Nanobody against a Bacteroidota stress-response A/B barrel protein: what each mutation does at the interface

The target is a stress-response A/B barrel domain-containing protein from Bacteroidota; the sequence used may be one domain of it. The binder is a nanobody, a single antibody domain that meets its target mainly through three loops, CDR1, CDR2 and CDR3. The structures and the binding outcomes described here are all computed, and none has been measured in a laboratory. Residues are numbered sequentially along each chain, not by an antibody scheme.

Target sequence: MKRVIFLMLIALILSTTVQGQESKEEIQYYRVLAIKFKFGKADEGINRGMNLFKQALTDIGRENMVFQSESGPYDLLVFDPVSKDSPFQDDFRGDHFKAMIEIMGSEEALMKEIQEWSELVESQEIYYYKRIG

The site combines helix, strand and loop. The helices supply Gly94, Phe97, Lys98, Ile101, Glu107, Glu108, Leu110, Met111, Ile114, Gln115 and Ser118. Strands supply Leu33, Gln124, Glu125, Ile126 and Tyr127, and loops add Phe88, Asp91 and Phe92. It is a largely greasy surface with acidic residues around it.

Starting nanobody: QVQLVESGGGLVQAGGSLRLSCAASGSIFRIIFMGWYRQAPGKERELVAAILGEDIALYADSVKGRFTISRDNAKNTVYLQMNSLKPEDTAVYYCNFWIIQLGPGHSVIKEYWGKGTPVTVSS

In the starting model, CDR1 reaches the loop residues: Phe29 sits against target Phe88, the Arg30 side chain hydrogen-bonds to the backbone of Phe88, and Ile32 meets Phe92. CDR2 covers the helices, with Leu52 against Phe97 and Ile114, Ile56 against Gly94 and Phe97, and Leu58 against Glu107 and Met111. The framework adds a salt bridge from Lys64 to Glu107. CDR3 runs along the strand, where Ser107 and Ile109 make backbone-to-backbone hydrogen bonds with Ile126 and Gln124. Each trial below is compared with the current lead, which at first is this starting design.

The first trial combines R30L in CDR1 with L52Y in CDR2. Predicted binding is far weaker, and the starting design stays the lead. The model no longer places the nanobody reliably, so there are no new contacts to compare. Before the change, Arg30 holds the backbone of target Phe88 and Leu52 fills a spot beside Phe97 and Ile114. Leucine has no side-chain group that can replace the arginine's hydrogen bond, which may be part of the loss, but the pair leaves each mutation's share unknown.

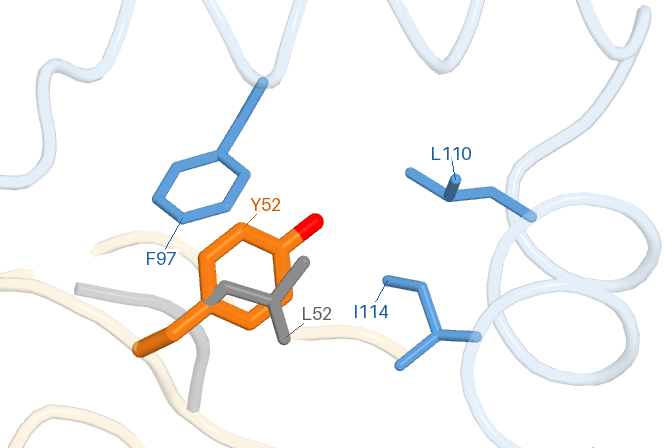
Close-up of L52Y laid onto the earlier design's pose, with the old side chain in gray, the new one in orange and target residues Phe97, Leu110 and Ile114 in blue. Throughout, dashed lines are the polar contacts of just the one model drawn; the text goes by what most predictions agree on, which may be fewer bonds.

The second trial makes H106L and S107Y, neighbours in CDR3. The predicted loss is large, and the lead does not change. In the lead, His106 lies against target Glu125 and Tyr127, while Ser107 pairs backbone to backbone with Ile126. Again the variant has no dependable modelled position. One plausible reason is size, since tyrosine is much bulkier than serine at a point where the two chains run close together, though H106L could also contribute.

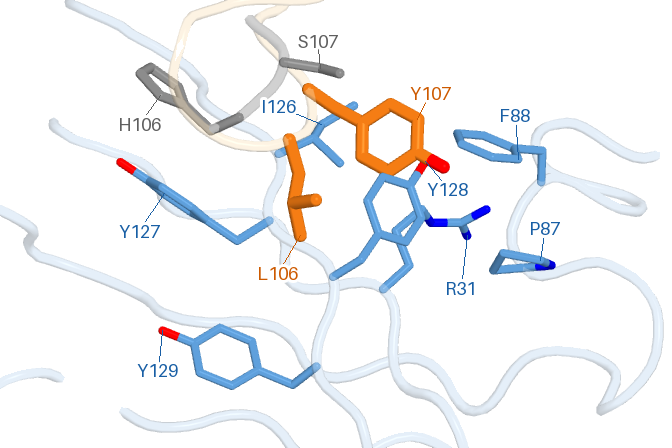
Close-up of H106L and S107Y laid onto the earlier design's pose, near target residues Phe88, Ile126, Tyr127 and Tyr128.

The third trial tests H106Y alone. Computed binding goes down sharply, so the lead is kept. This time a single mutation is responsible: swapping His106, which rests on Glu125 and Tyr127, is enough to cost the model its settled pose. Tyrosine is larger than histidine and may not fit the same space, but without a reliable pose the contacts cannot confirm that.

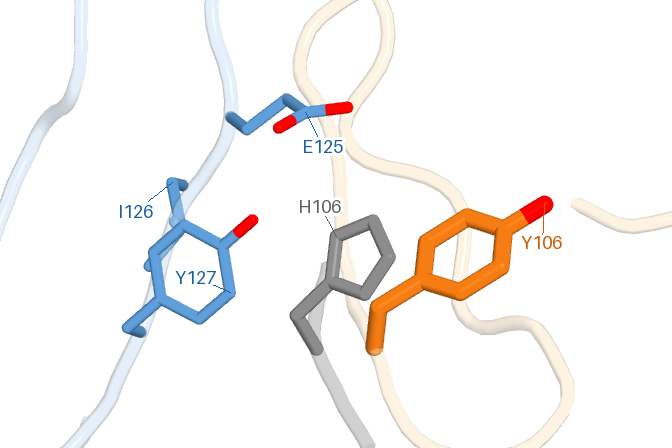
Close-up of H106Y laid onto the earlier design's pose, near target residues Glu125, Ile126 and Tyr127.

The fourth trial is F29L in CDR1. Computed binding stays about level, and the mutation is not carried forward. Phe29 sits against target Phe88, whereas Leu29 has no lasting contact with the target. The aromatic contact at this edge of the site therefore seems to contribute little to the prediction.

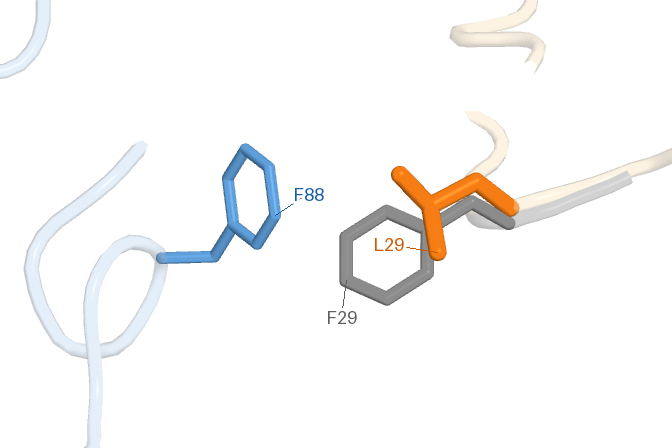
Close-up of F29L beside target residue Phe88.

The fifth trial is E111Q, late in CDR3. Predicted binding is stronger, and the mutant becomes the current lead. Glu111 has no lasting contact with the target, and Gln111 only brushes Ser118, so new contact explains little. The likelier reason is charge: glutamine removes a negative charge from a binder facing a site with several glutamates.

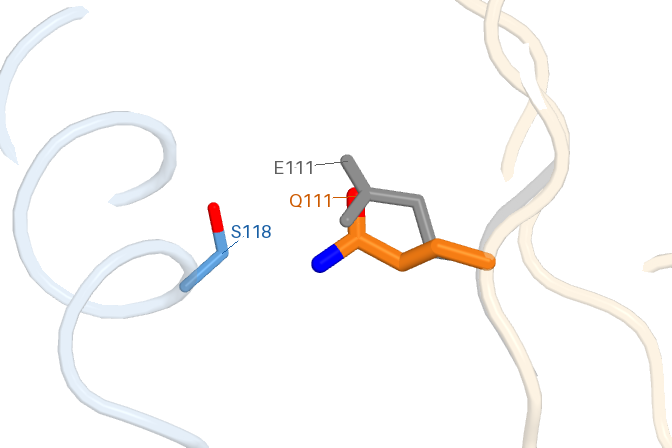
Close-up of E111Q beside target residue Ser118.

The sixth trial returns to H106Y, now in the E111Q background. Once more there is a large predicted loss, and E111Q remains the lead. Here the variant does have a usable model. His106 in the lead both hydrogen-bonds to target Glu125 and rests on Glu125 and Tyr127; Tyr106 keeps the resting contacts but not the hydrogen bond. The whole pose also shifts, and Ile32, Leu52 and Leu58 each give up a contact with Phe92, Ile114 and Leu110 respectively. The bulkier ring may push the nanobody out of its better position.

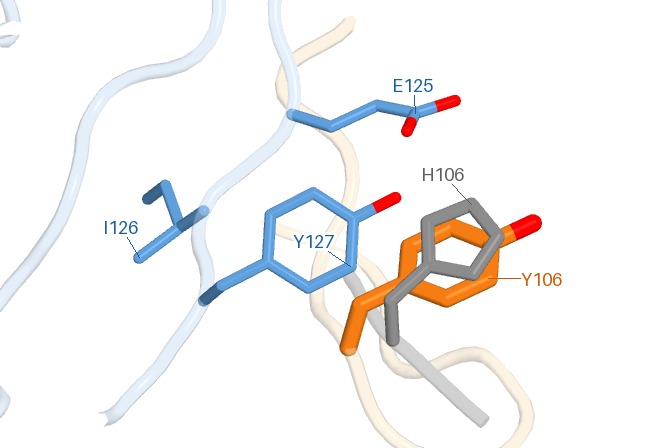
Close-up of H106Y in the E111Q background, near target residues Glu125, Ile126 and Tyr127.

The seventh trial pairs F33M in CDR1 with L58A in CDR2. Computed binding goes up, and both mutations enter the lead. Phe33 only grazes target Ile114, while Met33 settles against Phe97, Met111 and Ile114. Leu58 touches Glu107, Leu110 and Met111, and the smaller Ala58 keeps only Glu107. The pose shifts as well, bringing Leu47 against Glu108 and Leu52 against Met111. A flexible, greasy methionine suits a greasy pocket, which may account for part of the gain, but the two mutations are not separated.

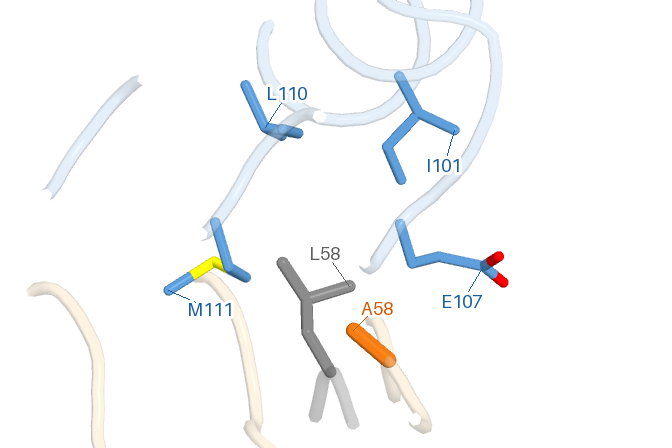
Close-up of L58A near target residues Ile101, Glu107, Leu110 and Met111.

The eighth trial joins A57D in CDR2 with S107A in CDR3. There is a predicted gain, and this pair also joins the lead. Residue 57 grazes target Glu107 before and after, and placing an acid near an acid offers no evident benefit. Ala107 keeps the backbone pairing with Ile126 but loses the side-chain contact with it. Elsewhere Asn96 gains a hydrogen bond to Gln115, while His106 loses its hydrogen bond to Glu125. These mixed changes do not clearly explain the improvement, or show which mutation brings it.

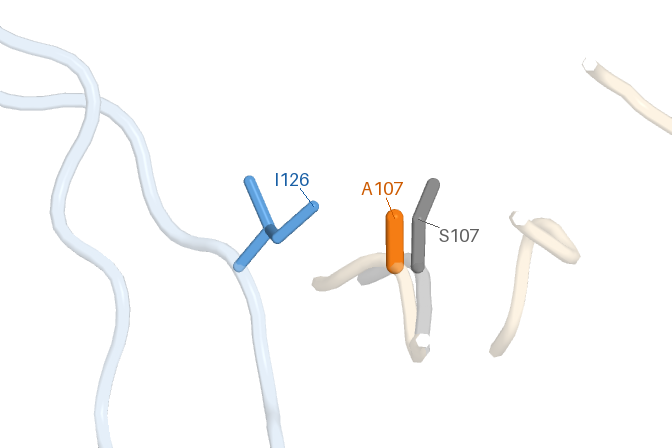
Close-up of S107A, with the old binder laid onto the new pose, near target residue Ile126.

The ninth trial is Y59T in CDR2. Predicted binding is essentially unchanged, and Tyr59 stays. The backbone of Tyr59 hydrogen-bonds to target Glu107; Thr59 only skims that residue. In exchange, Ile109 picks up a contact with Phe92, which may offset the lost bond.

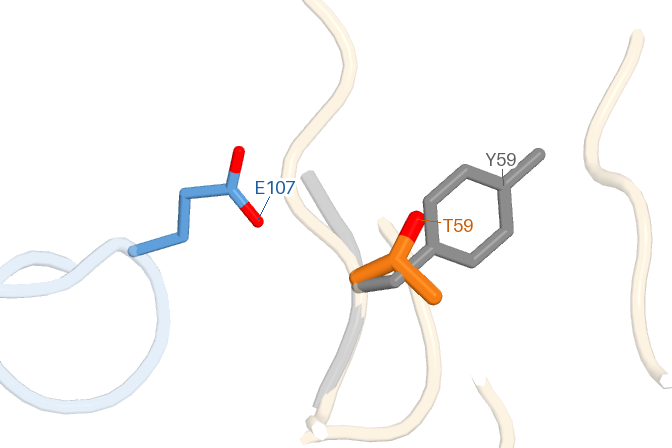
Close-up of Y59T beside target residue Glu107.

The tenth trial combines L52F in CDR2 with G105R in CDR3. Predicted binding is weaker, and the lead holds. Phe52 touches the same target residues as Leu52, Phe97 and Met111, and residue 105 skims Tyr127 in both versions. The damage shows nearby: Met33 loses Phe97 and Ile114, and Trp98 loses Ile114. The larger phenylalanine may crowd Met33, though G105R cannot be ruled out as a cause.

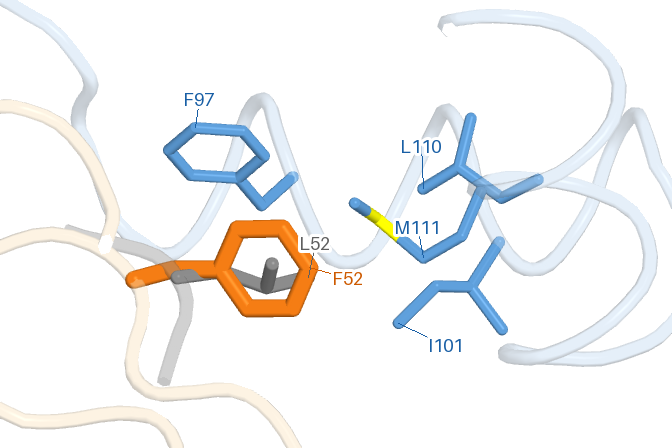
Close-up of L52F near target residues Phe97, Ile101, Leu110 and Met111.

The eleventh trial makes Y59S and A107I. Computed binding goes down by a large margin, and neither mutation is kept. Ser59 loses the backbone hydrogen bond to target Glu107, as Thr59 does. Ile107 keeps its backbone pairing and even adds contacts with Ile126 and Tyr128, yet Ile100 loses Ile126, Ile109 loses Gln124, and Asp61 loses its backbone hydrogen bond to Glu108. Since Y59T alone is nearly neutral, suspicion falls on the added bulk at 107, without proof.

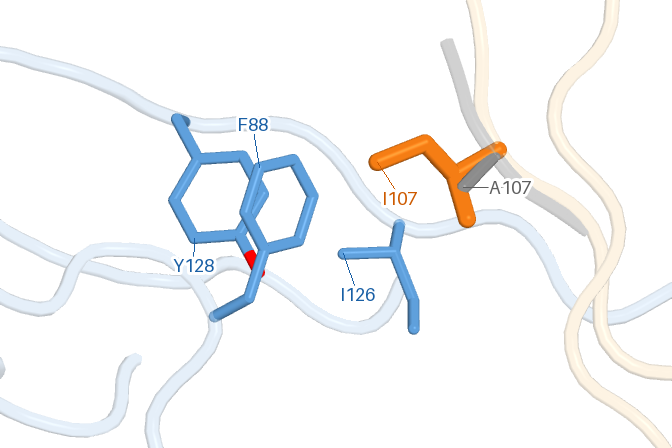
Close-up of A107I near target residues Phe88, Ile126 and Tyr128.

The twelfth trial pairs M33Y in CDR1 with I109L in CDR3. The result is a large predicted loss, and the lead is unchanged. Met33 lies against target Phe97 and Ile114, but Tyr33 meets only Met111. Leu109 keeps the backbone pairing with Gln124 while losing Ile126. Both positions lose greasy contact, so either change in side-chain shape could be at fault.

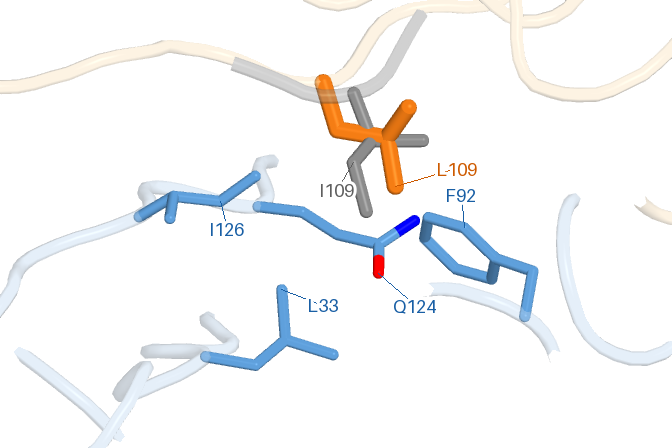
Close-up of I109L near target residues Leu33, Phe92, Gln124 and Ile126.

The thirteenth trial changes two neighbours in CDR2, D55W and I56E. Computed binding falls, and the lead stands. Trp55 gains real contact with target Phe92, Arg93 and Gly94, where Asp55 only grazes Gly94. Glu56, however, merely skims Gly94 and Phe97, whereas Ile56 sits firmly on Gly94 and Lys98. Replacing a greasy side chain with a charged one next to Phe97 is a plausible cost that the tryptophan does not repay.

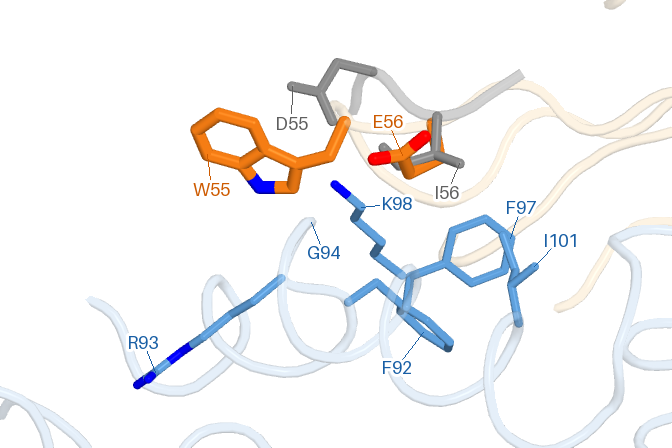
Close-up of D55W and I56E near target residues Phe92, Arg93, Gly94, Phe97, Lys98 and Ile101.

The fourteenth trial joins L52M in CDR2 with I109R in CDR3. Predicted binding is much weaker, and the lead remains. Met52 keeps both of Leu52's contacts, Phe97 and Met111. Arg109 gains a salt bridge with target Asp90 and a hydrogen bond to Gln124, but it loses Ile126 and comes close to Arg31, another positive charge. That repulsion, with the loss of a greasy contact, may outweigh the new polar bonds.

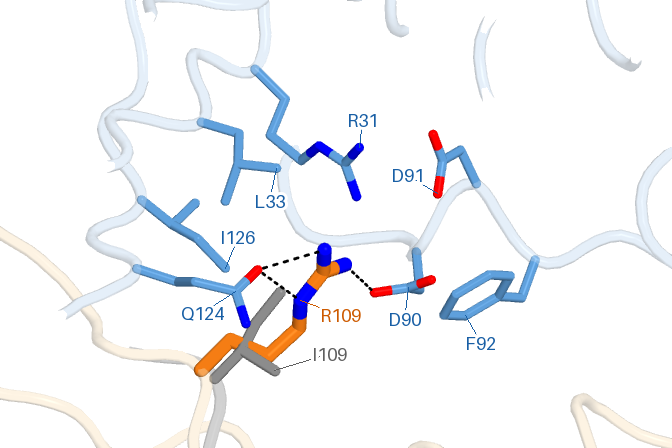
Close-up of I109R near target residues Arg31, Leu33, Asp90, Asp91, Phe92, Gln124 and Ile126.

The fifteenth trial combines M33L in CDR1 with Y59G in CDR2. There is a predicted loss, and both mutations are dropped. Leu33 reaches target Met111 but not Phe97 or Ile114, the two residues Met33 covers. Gly59 loses the backbone hydrogen bond to Glu107, Ile100 loses Ile126, and Trp113 loses Gln115. Leucine's shorter side chain may cover this patch less well, although the pair does not isolate it.

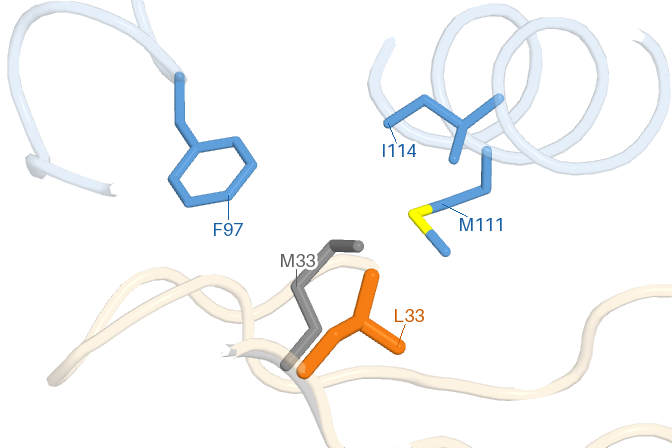
Close-up of M33L near target residues Phe97, Met111 and Ile114.

The best design overall is therefore the lead from the eighth trial, which carries F33M, A57D, L58A, S107A and E111Q. Its predicted binding is far stronger than that of the starting nanobody, and its modelled interface is confident.

Final nanobody: QVQLVESGGGLVQAGGSLRLSCAASGSIFRIIMMGWYRQAPGKERELVAAILGEDIDAYADSVKGRFTISRDNAKNTVYLQMNSLKPEDTAVYYCNFWIIQLGPGHAVIKQYWGKGTPVTVSS

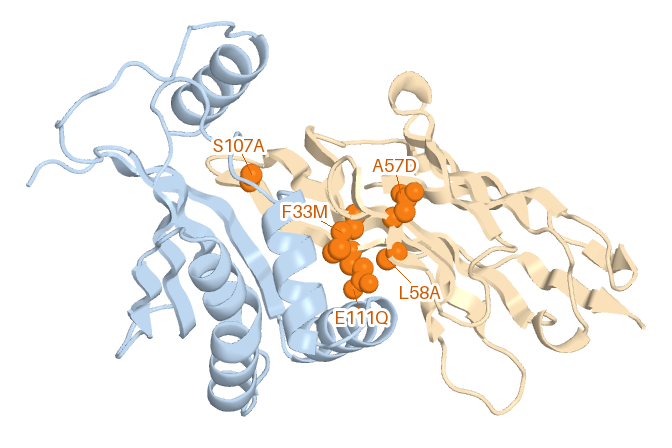
The whole final complex, with the target in pale blue, the binder in pale orange and the side chains that differ from the start as orange spheres.

Taken together, the predictions favor a binder that lays greasy side chains on the helices and keeps a close backbone pairing along the strand. Over target Phe97, Met111 and Ile114, they favor methionine at 33 and leucine at 52; every tested replacement of these two sits in a losing pair, so the preference is likely rather than proven. Isoleucine at 56 suits the surface around Gly94 and Lys98, with the same doubt about glutamate there.

Along the strand, position 106 gives the clearest lesson: histidine is favored beside Glu125 and Tyr127, and tyrosine alone costs heavily in two backgrounds. Position 107 seems to want a small side chain, since tyrosine and isoleucine both appear in failing pairs while alanine arrives with a gain. Isoleucine at 109 looks best against Ile126, with leucine and arginine both in losing pairs.

Charge matters too. The glutamates at 107, 108 and 125 make extra negative charge on the binder a risk, and E111Q, a gain on its own, fits that view; A57D, part of a winning pair, shows the rule is not absolute. Lys64, in its salt bridge with Glu107, is the kind of partner these acids suit, though no trial changes it. Positions 29 and 59 look more forgiving, as F29L and Y59T each leave the prediction about level. What to avoid, on this evidence, is bulk where the chains run close and charge where the surface is greasy.